Design review of a minibinder against elongation factor 1-delta

The target is elongation factor 1-delta from a bilaterian animal, part of the nucleotide exchange machinery that supports protein synthesis.

Target sequence, which may cover only part of the protein: PMRQVEPPKKVAAAAAVYDEDDDIDLFGSDEEDDKEAARLREERLRQYAEKKAKKPALVAKSSILLDVKPWDDETDMAQLEACVRSVQLDGLTWGASKLVPVGYGIRKLQIQCVVEDDKVGTDMLEEEITKFEEHVQSVDIAAFNKI

Starting design, a minibinder of 79 residues: SVEERIVDELVYLYRKTGDKERVINRFVELLIENGLIRERKAYLRMLIRFGRRAGLSHDEISIWYQLLRIKVARYLASQ

Modelled complex:
């Protein structure tokens, strides 16, 4: 067929162009080229599947950065951190933390953890941490990254 | 307990009046009368219990707490 065409044209020139073409030979229909593209695509899919099969089954995990805010500047932040770290849930591992000033003498606890996605949700973390009512005013998710 | 009776009175007052300032002022009076005006952990705990029973969000409880702390500080400075 035939198709093809294009041009330029004039009509086109002004306008057109486009057909098709231009661009480039997107529709080269050589049967050998089509077979080669199909083989390359199939080989890429096979290579990807082989790579996934060689990796051990991975438990889906996420890294979560929490901001834990006290009620006031007199809150014992060391005790607040100890309370947060006392939360034990299957699939939860606590990581590094720091105190971040937020103004007027108040500091928040910024603490990282790793969770297994199927076992620990952010709602569970917030619920458990806010149980320390005399220390914790609020908990926010500062960052969430699937890993 | 004293804390429970204080919270009960504040909930009743708030449900009757809807008046935040009256509740906070009454809370300060009760803290003074019961020797709790210097016991921050106690009145924070009572405020949290009050707020939950009165239907306040945690943000609202935080705002009420800041107002309560100001009034407590002013009372103590006047002594």
């Amino acid at each position: 067929p035939m198709r093809q065409v294009e041009p330029p044209k004039k009509v086109a020139a002004a306008a057109a162009v486009y057909d098709e073409d231009d661009d480039i030979d997107l529709f080269g229909s050589d049967e050998e080229d089509d077979k080669e593209a199909a083989r390359l695509r199939e080989e890429r899919l096979r290579q990807y599947a082989e790579k996934k099969a060689k990796k051990p089954a991975l438990v889906a995990k996420s890294s979560i950065l929490l901001d834990v805010k006290p009620w006031d500047d007199e809150t014992d932040m060391a005790q607040l951190e100890a309370c947060v770290r006392s939360v034990q849930l299957d699939g939860l591992t606590w990581g590094a933390s720091k105190l971040v000033p937020v103004g007027y003498g108040i500091r928040k606890l910024q603490i990282q953890c790793v969770v297994e996605d199927d076992k620990v949700g952010t709602d569970m973390l917030e619920e458990e941490i806010t149980k320390f009512e005399e220390h914790v005013q609020s908990v926010d998710i500062a960052a969430f990254n699937k890993i | 307990s004293v804390e429970e009776r204080i919270v009960d009175e504040l909930v009743y007052l708030y449900r009757k009046t809807g008046d935040k300032e009256r509740v906070i002022n009454r809370f300060v009076e009760l803290l003074i009368e019961n020797g709790l005006i210097r016991e921050r952990k106690a009145y924070l705990r009572m405020l949290i219990r009050f707020g939950r029973r009165a239907g306040l969000s945690h943000d609202e409880i935080s705002i009420w707490y800041q107002l309560l702390r100001i009034k407590v500080a002013r009372y103590l400075a006047s002594q």

The site on the target is largely acidic. One loop presents Trp71, followed by Asp72, Asp73, Glu74 and Thr75. Another carries Glu133 and Glu134, and strands contribute Ile106, Gln137 and Ser138. The binder faces this surface with helices 3 and 4.

All structures and effects on binding described here come from computation, not from experiment. Each step makes a mutation in the working design, the best one up to that point, and is judged against it.

Step 1. L44F replaces a leucine on binder helix 3 that rests against the target's Trp71 and Glu134. The mutation is predicted to weaken binding greatly. No reliable bound structure emerges, so there are no new contacts to inspect, but the ring may be too bulky for the space that leucine fills.

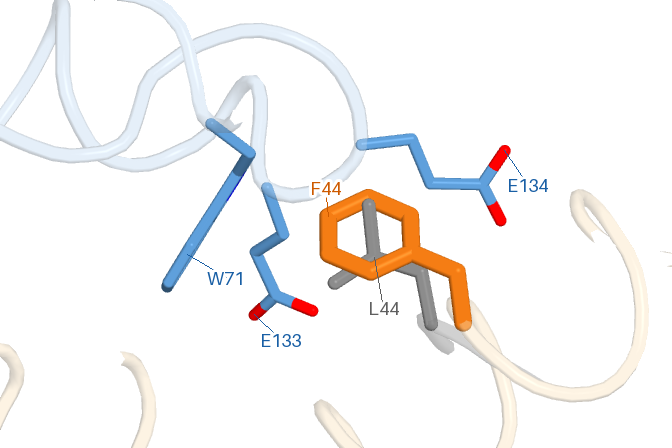
Close-up of L44F, with the old side chain in gray, the new one in orange and target residues Trp71, Glu133 and Glu134 in blue. These views use one predicted model apiece and draw its polar contacts as dashes; the text follows the consensus of the predictions, so the two can differ.

Step 2. I48F changes an isoleucine one turn along helix 3, in contact with target Trp71 and Glu133. It ranks far worse. Phe48 reaches the same residues, but binder Ile61 loses contact with Trp71 and binder Arg69 loses its salt bridge to target Asp73. The larger side chain probably disturbs the fit of the neighboring helix.

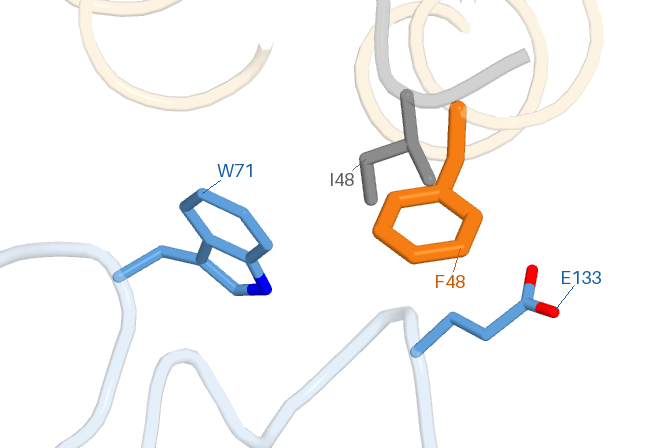
I48F beside target Trp71 and Glu133.

Step 3. Q66R alters a helix 4 glutamine that has no lasting contact with the target. Predicted binding is essentially unchanged, and Gln66 stays. The arginine finds no steady partner either, which suggests that extra positive charge is not enough in itself, even near an acidic site.

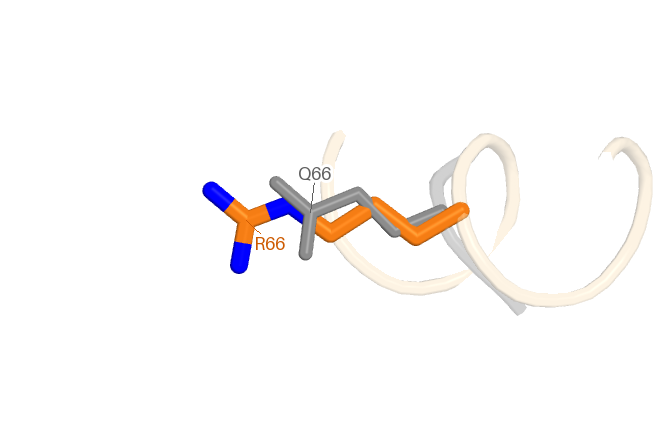
Q66R, with no target residue near enough to be drawn.

Step 4. S62A removes the hydroxyl from a helix 4 serine lying against target Gln137. The variant ranks about the same and is not adopted. Ala62 keeps the contact, so the hydroxyl seems to contribute little.

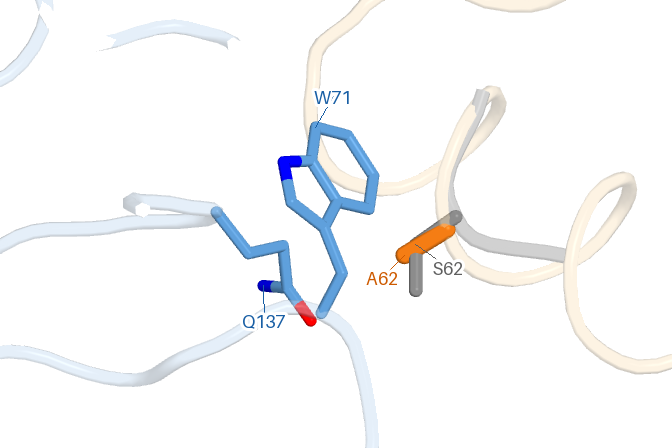
S62A with target Trp71 and Gln137.

Step 5. R40H replaces a helix 3 arginine that lies along target Asp72 and Glu74 and forms salt bridges with both. The variant underperforms in silico. His40 still touches both and hydrogen-bonds to Asp72, but the salt bridges are gone. A shorter, mostly neutral side chain is likely a poorer match for these carboxylates.

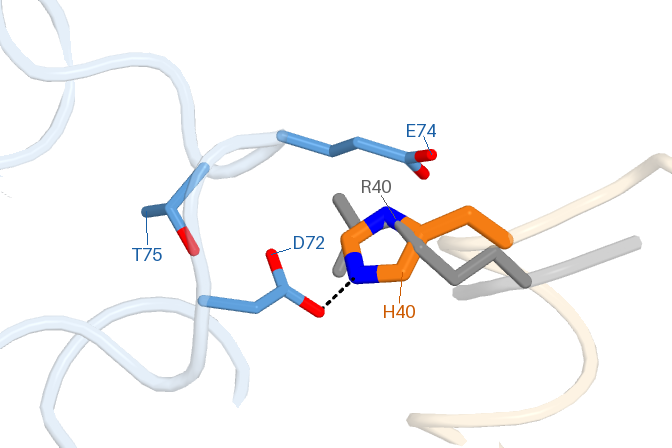
R40H with target Asp72, Glu74 and Thr75.

Step 6. I48R puts a charged side chain where the binder's isoleucine meets target Trp71 and Glu133. It is computed to be unfavorable. The binder shifts, and Arg48 hydrogen-bonds to the backbone of target Val136 instead. Binder Lys41 now touches target Glu134 and binder Arg45 pairs with Glu133, while binder Arg40 loses its packing against target Asp72 and Glu74 and its salt bridge to the latter. The new contacts apparently do not repay those lost.

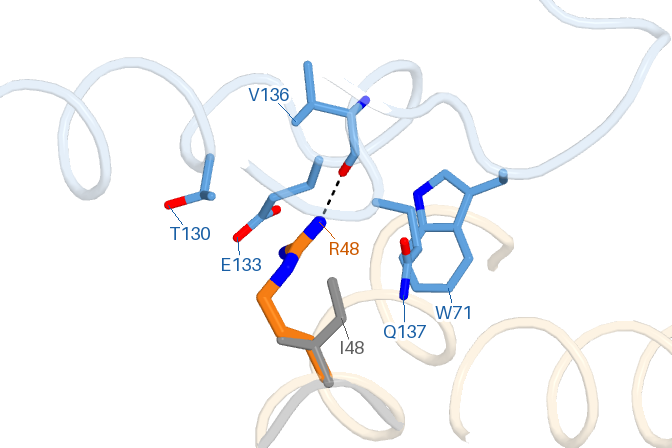
I48R, with the old binder laid onto the new pose, near target Trp71, Thr130, Glu133, Val136 and Gln137.

Step 7. I61F exchanges a helix 4 isoleucine that leans on target Trp71. The variant is predicted to bind worse. Phe61 also touches Trp71, so the contacts do not explain the result, although a rigid ring may fit less comfortably there.

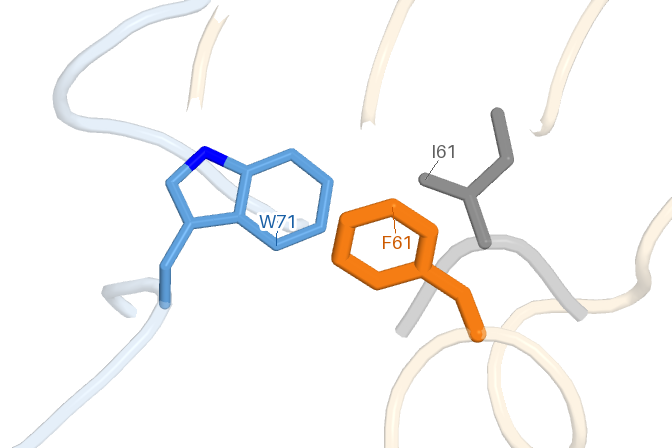
I61F next to target Trp71.

Step 8. S62W places a large aromatic residue where the binder's serine touches target Gln137. It ranks worse. Trp62 reaches both Gln137 and target Trp71, and binder His58 gains a hydrogen bond to Gln137. These gains do not account for the decline; since serine and alanine fare alike, crowding is a possible cause.

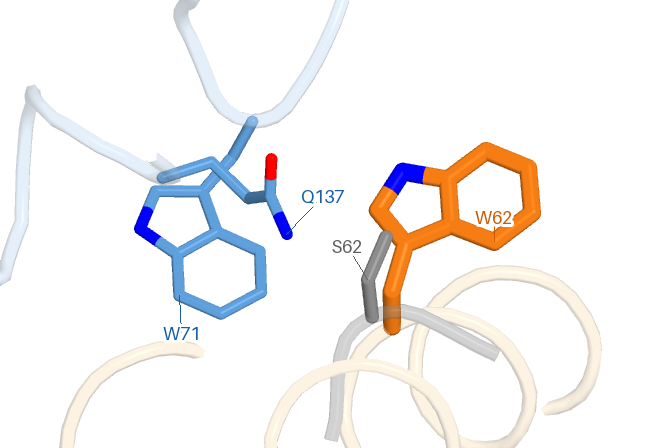
S62W with target Trp71 and Gln137.

Step 9. L44A shortens the binder leucine that contacts target Trp71 and Glu134. The mutation is computed to be highly unfavorable. The binder can no longer be placed on the target with confidence, perhaps because a methyl group leaves too little nonpolar surface against the tryptophan.

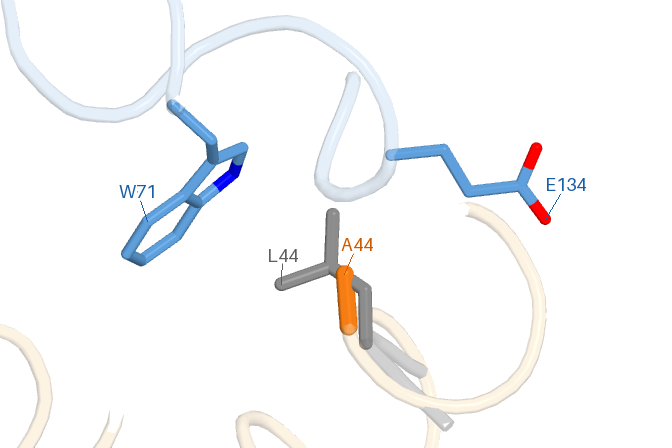
L44A with target Trp71 and Glu134.

Step 10. Y65I replaces a helix 4 tyrosine that sits against target Trp71 and Asp72 and hydrogen-bonds to the aspartate. The variant underperforms badly in silico. Its bound position is uncertain. Isoleucine is hydrophobic, but it presumably lacks the reach, flat ring or hydroxyl that this position needs.

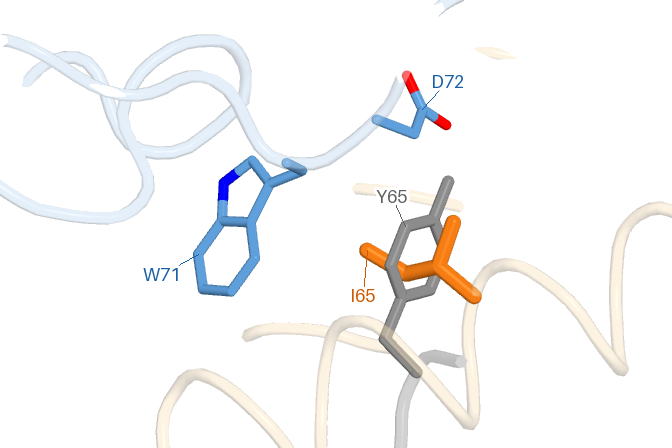
Y65I with target Trp71 and Asp72.

Step 11. Y65A trims the same tyrosine, the partner of target Trp71 and Asp72, to a methyl group. The variant is predicted to bind much worse. No dependable complex is obtained, as might follow from removing both the ring and its hydrogen bond.

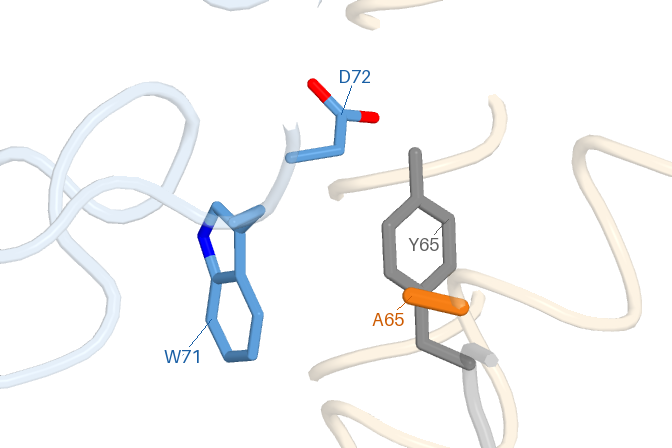
Y65A beside target Trp71 and Asp72.

Step 12. Y65K substitutes a positive charge for the tyrosine that spans target Trp71 and Asp72. It ranks far worse. The prediction again settles on no clear binding mode. Lysine could in principle pair with Asp72, so charge seems unable to replace the combination of ring and hydroxyl.

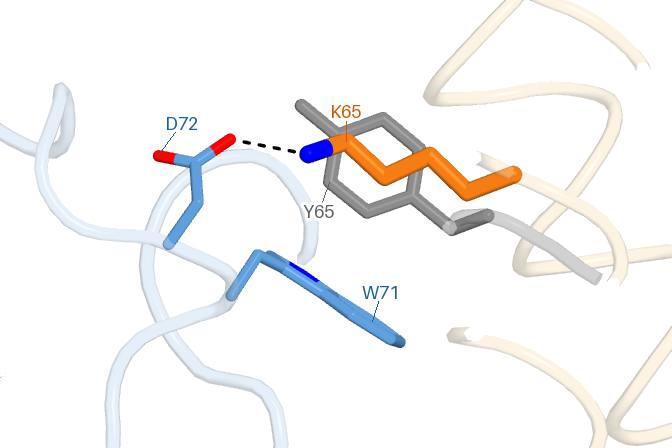
Y65K near target Trp71 and Asp72.

Step 13. I48W swaps the binder isoleucine touching target Trp71 and Glu133 for tryptophan. The mutation is predicted to weaken binding. Trp48 keeps both partners, and binder Lys41 gains a hydrogen bond to target Gln79, but binder Ile61 comes away from Trp71. Phenylalanine causes that loss too, suggesting that rings at position 48 interfere with nearby packing.

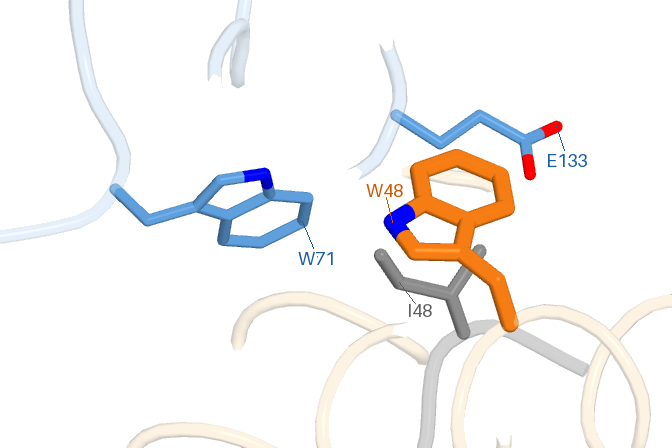
I48W with target Trp71 and Glu133.

Step 14. L47F enlarges a helix 3 leucine that makes no consistent contact with the target. The variant outperforms in silico and becomes the working design. Phe47 has no steady target contact either, but binder His58 gains a hydrogen bond to target Gln137, and binder Gln66 gains one to the backbone of target Trp71. The effect is probably indirect, through a change in how the binder's helices sit together.

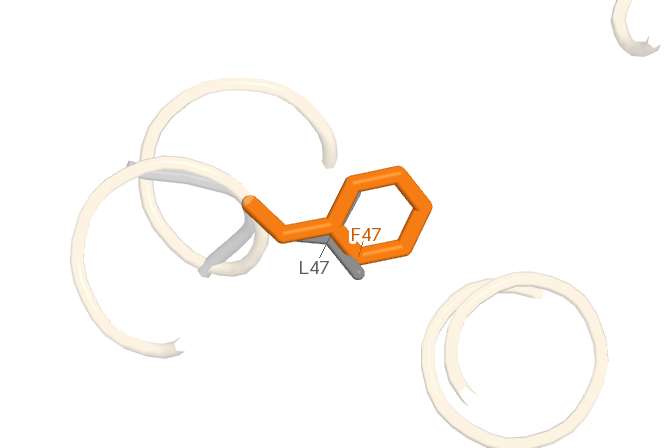
L47F, with no target residue close enough to show.

Step 15. L44Q, made with Phe47 in place, puts an amide where the binder's leucine meets target Trp71 and Glu134. The variant is predicted to bind far worse. No trustworthy bound arrangement is found. Taken with phenylalanine and alanine, this suggests that position 44 needs both the size and the nonpolar character of leucine.

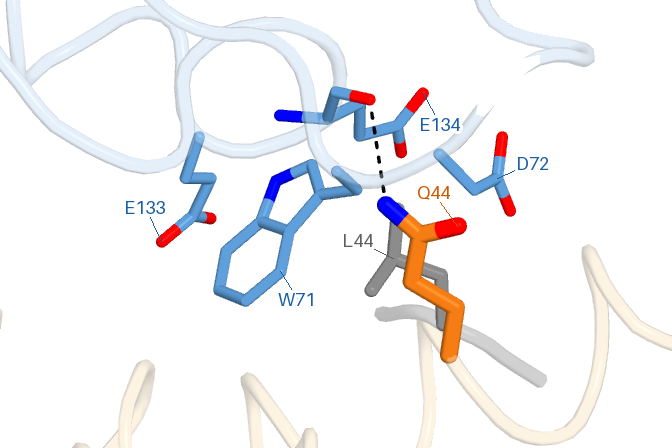
L44Q with target Trp71, Asp72, Glu133 and Glu134.

Step 16. R52V replaces a helix 3 arginine that forms a salt bridge with target Glu133. It is computed to be unfavorable. Val52 makes no lasting contact, and the hydrogen bond from binder His58 to target Gln137 also disappears. Losing the charge pair is the simplest explanation.

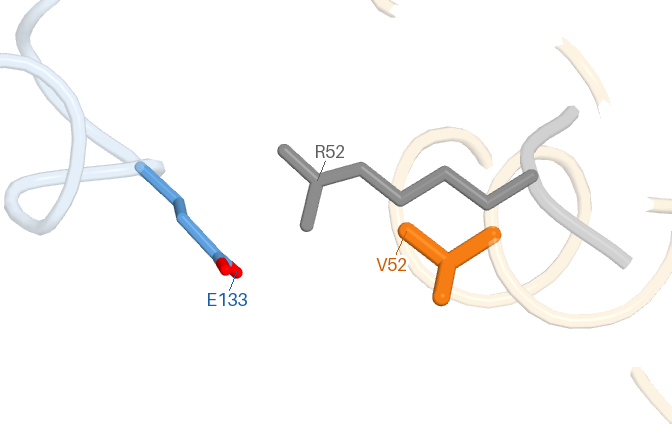
R52V with target Glu133.

Step 17. I61K puts lysine in place of the helix 4 isoleucine that touches target Trp71. The mutation is predicted to strengthen binding and joins L47F in the working design. Lys61 still lies against Trp71, which binder Phe47 now reaches as well. Binder Ile48 extends to target Glu134, and binder Arg40 hydrogen-bonds to target Thr75. In exchange, binder Arg40, Arg45 and His58 lose packing against target Asp72, Glu134 and Trp71, respectively. A slender, flexible chain may accommodate the tryptophan better than isoleucine or phenylalanine does. Its charge may also suit the acidic surface, though it forms no salt bridge with the target.

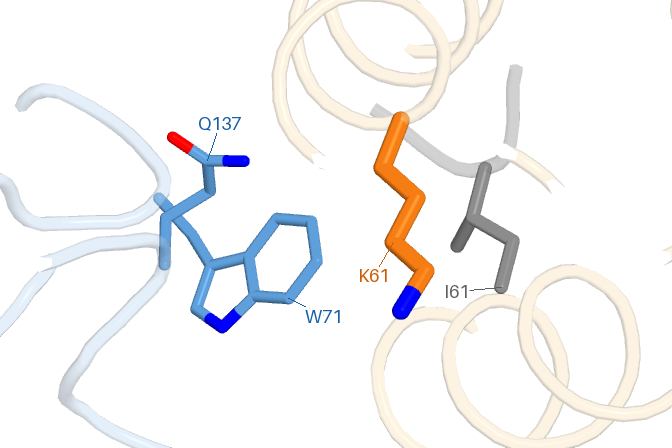
I61K with target Trp71 and Gln137.

Step 18. I48R is tried again with Phe47 and Lys61 present, where the isoleucine now touches target Trp71, Glu133 and Glu134. It ranks worse, and Ile48 stays. Arg48 keeps contact with Trp71 and Glu133 and forms a salt bridge to the latter, but no longer touches Glu134. As with the other replacements here, a compact nonpolar fit seems to be worth more than an added interaction.

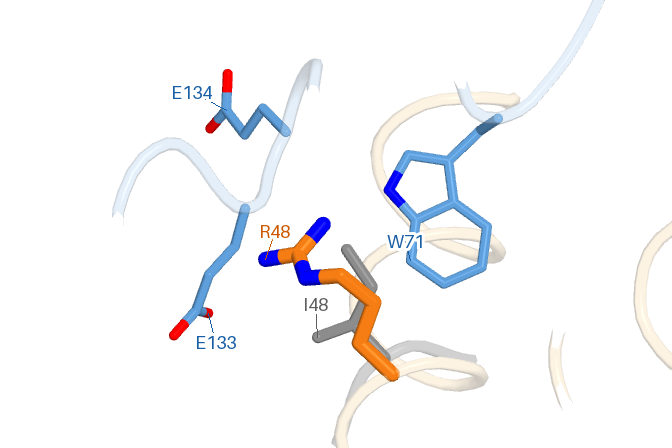
I48R with target Trp71, Glu133 and Glu134.

The best design overall is L47F+I61K. It ranks far better than the starting design, and its interface is predicted with confidence.

Final sequence: SVEERIVDELVYLYRKTGDKERVINRFVELLIENGLIRERKAYLRMFIRFGRRAGLSHDEKSIWYQLLRIKVARYLASQ

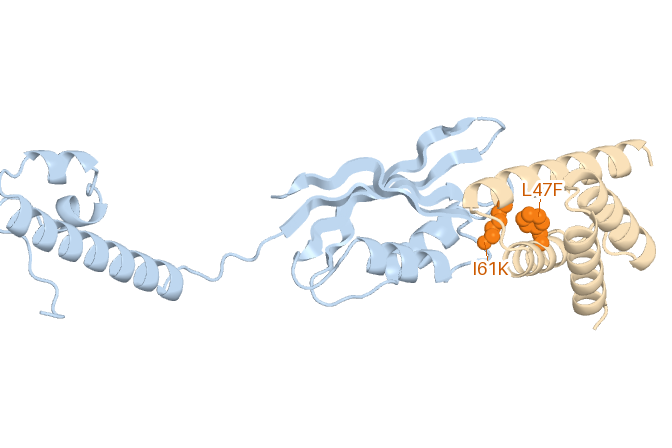
The whole final complex, with the target in pale blue, the binder in pale orange and the side chains changed by L47F+I61K as orange spheres.

The predictions favor a binder that surrounds target Trp71 with closely fitted side chains. Binder Leu44 and Tyr65 are the least forgiving, since every replacement tried ranks far worse. Position 44 appears to need a medium-sized aliphatic residue, and position 65 a ring that can also hydrogen-bond to target Asp72, although ring and hydroxyl are not tested separately. Position 48 favors compact isoleucine over aromatic residues or arginine. Phenylalanine at 47 and flexible lysine at 61 complete the packing, with the lysine tested only alongside Phe47.

Around this center, the predictions favor long, positively charged side chains that reach specific acids: binder Arg40 pairs with target Asp72, and binder Arg52 with target Glu133. Binder Arg69 engages target Asp72, Asp73 and Glu74, though no step tests it. Binder His58 and Gln66 add hydrogen bonds, and position 62 does best when small. The changes to avoid are large rings at binder positions 44, 48, 61 and 62, a smaller or polar residue at 44, and the loss of Tyr65 or of the arginines at 40 and 52.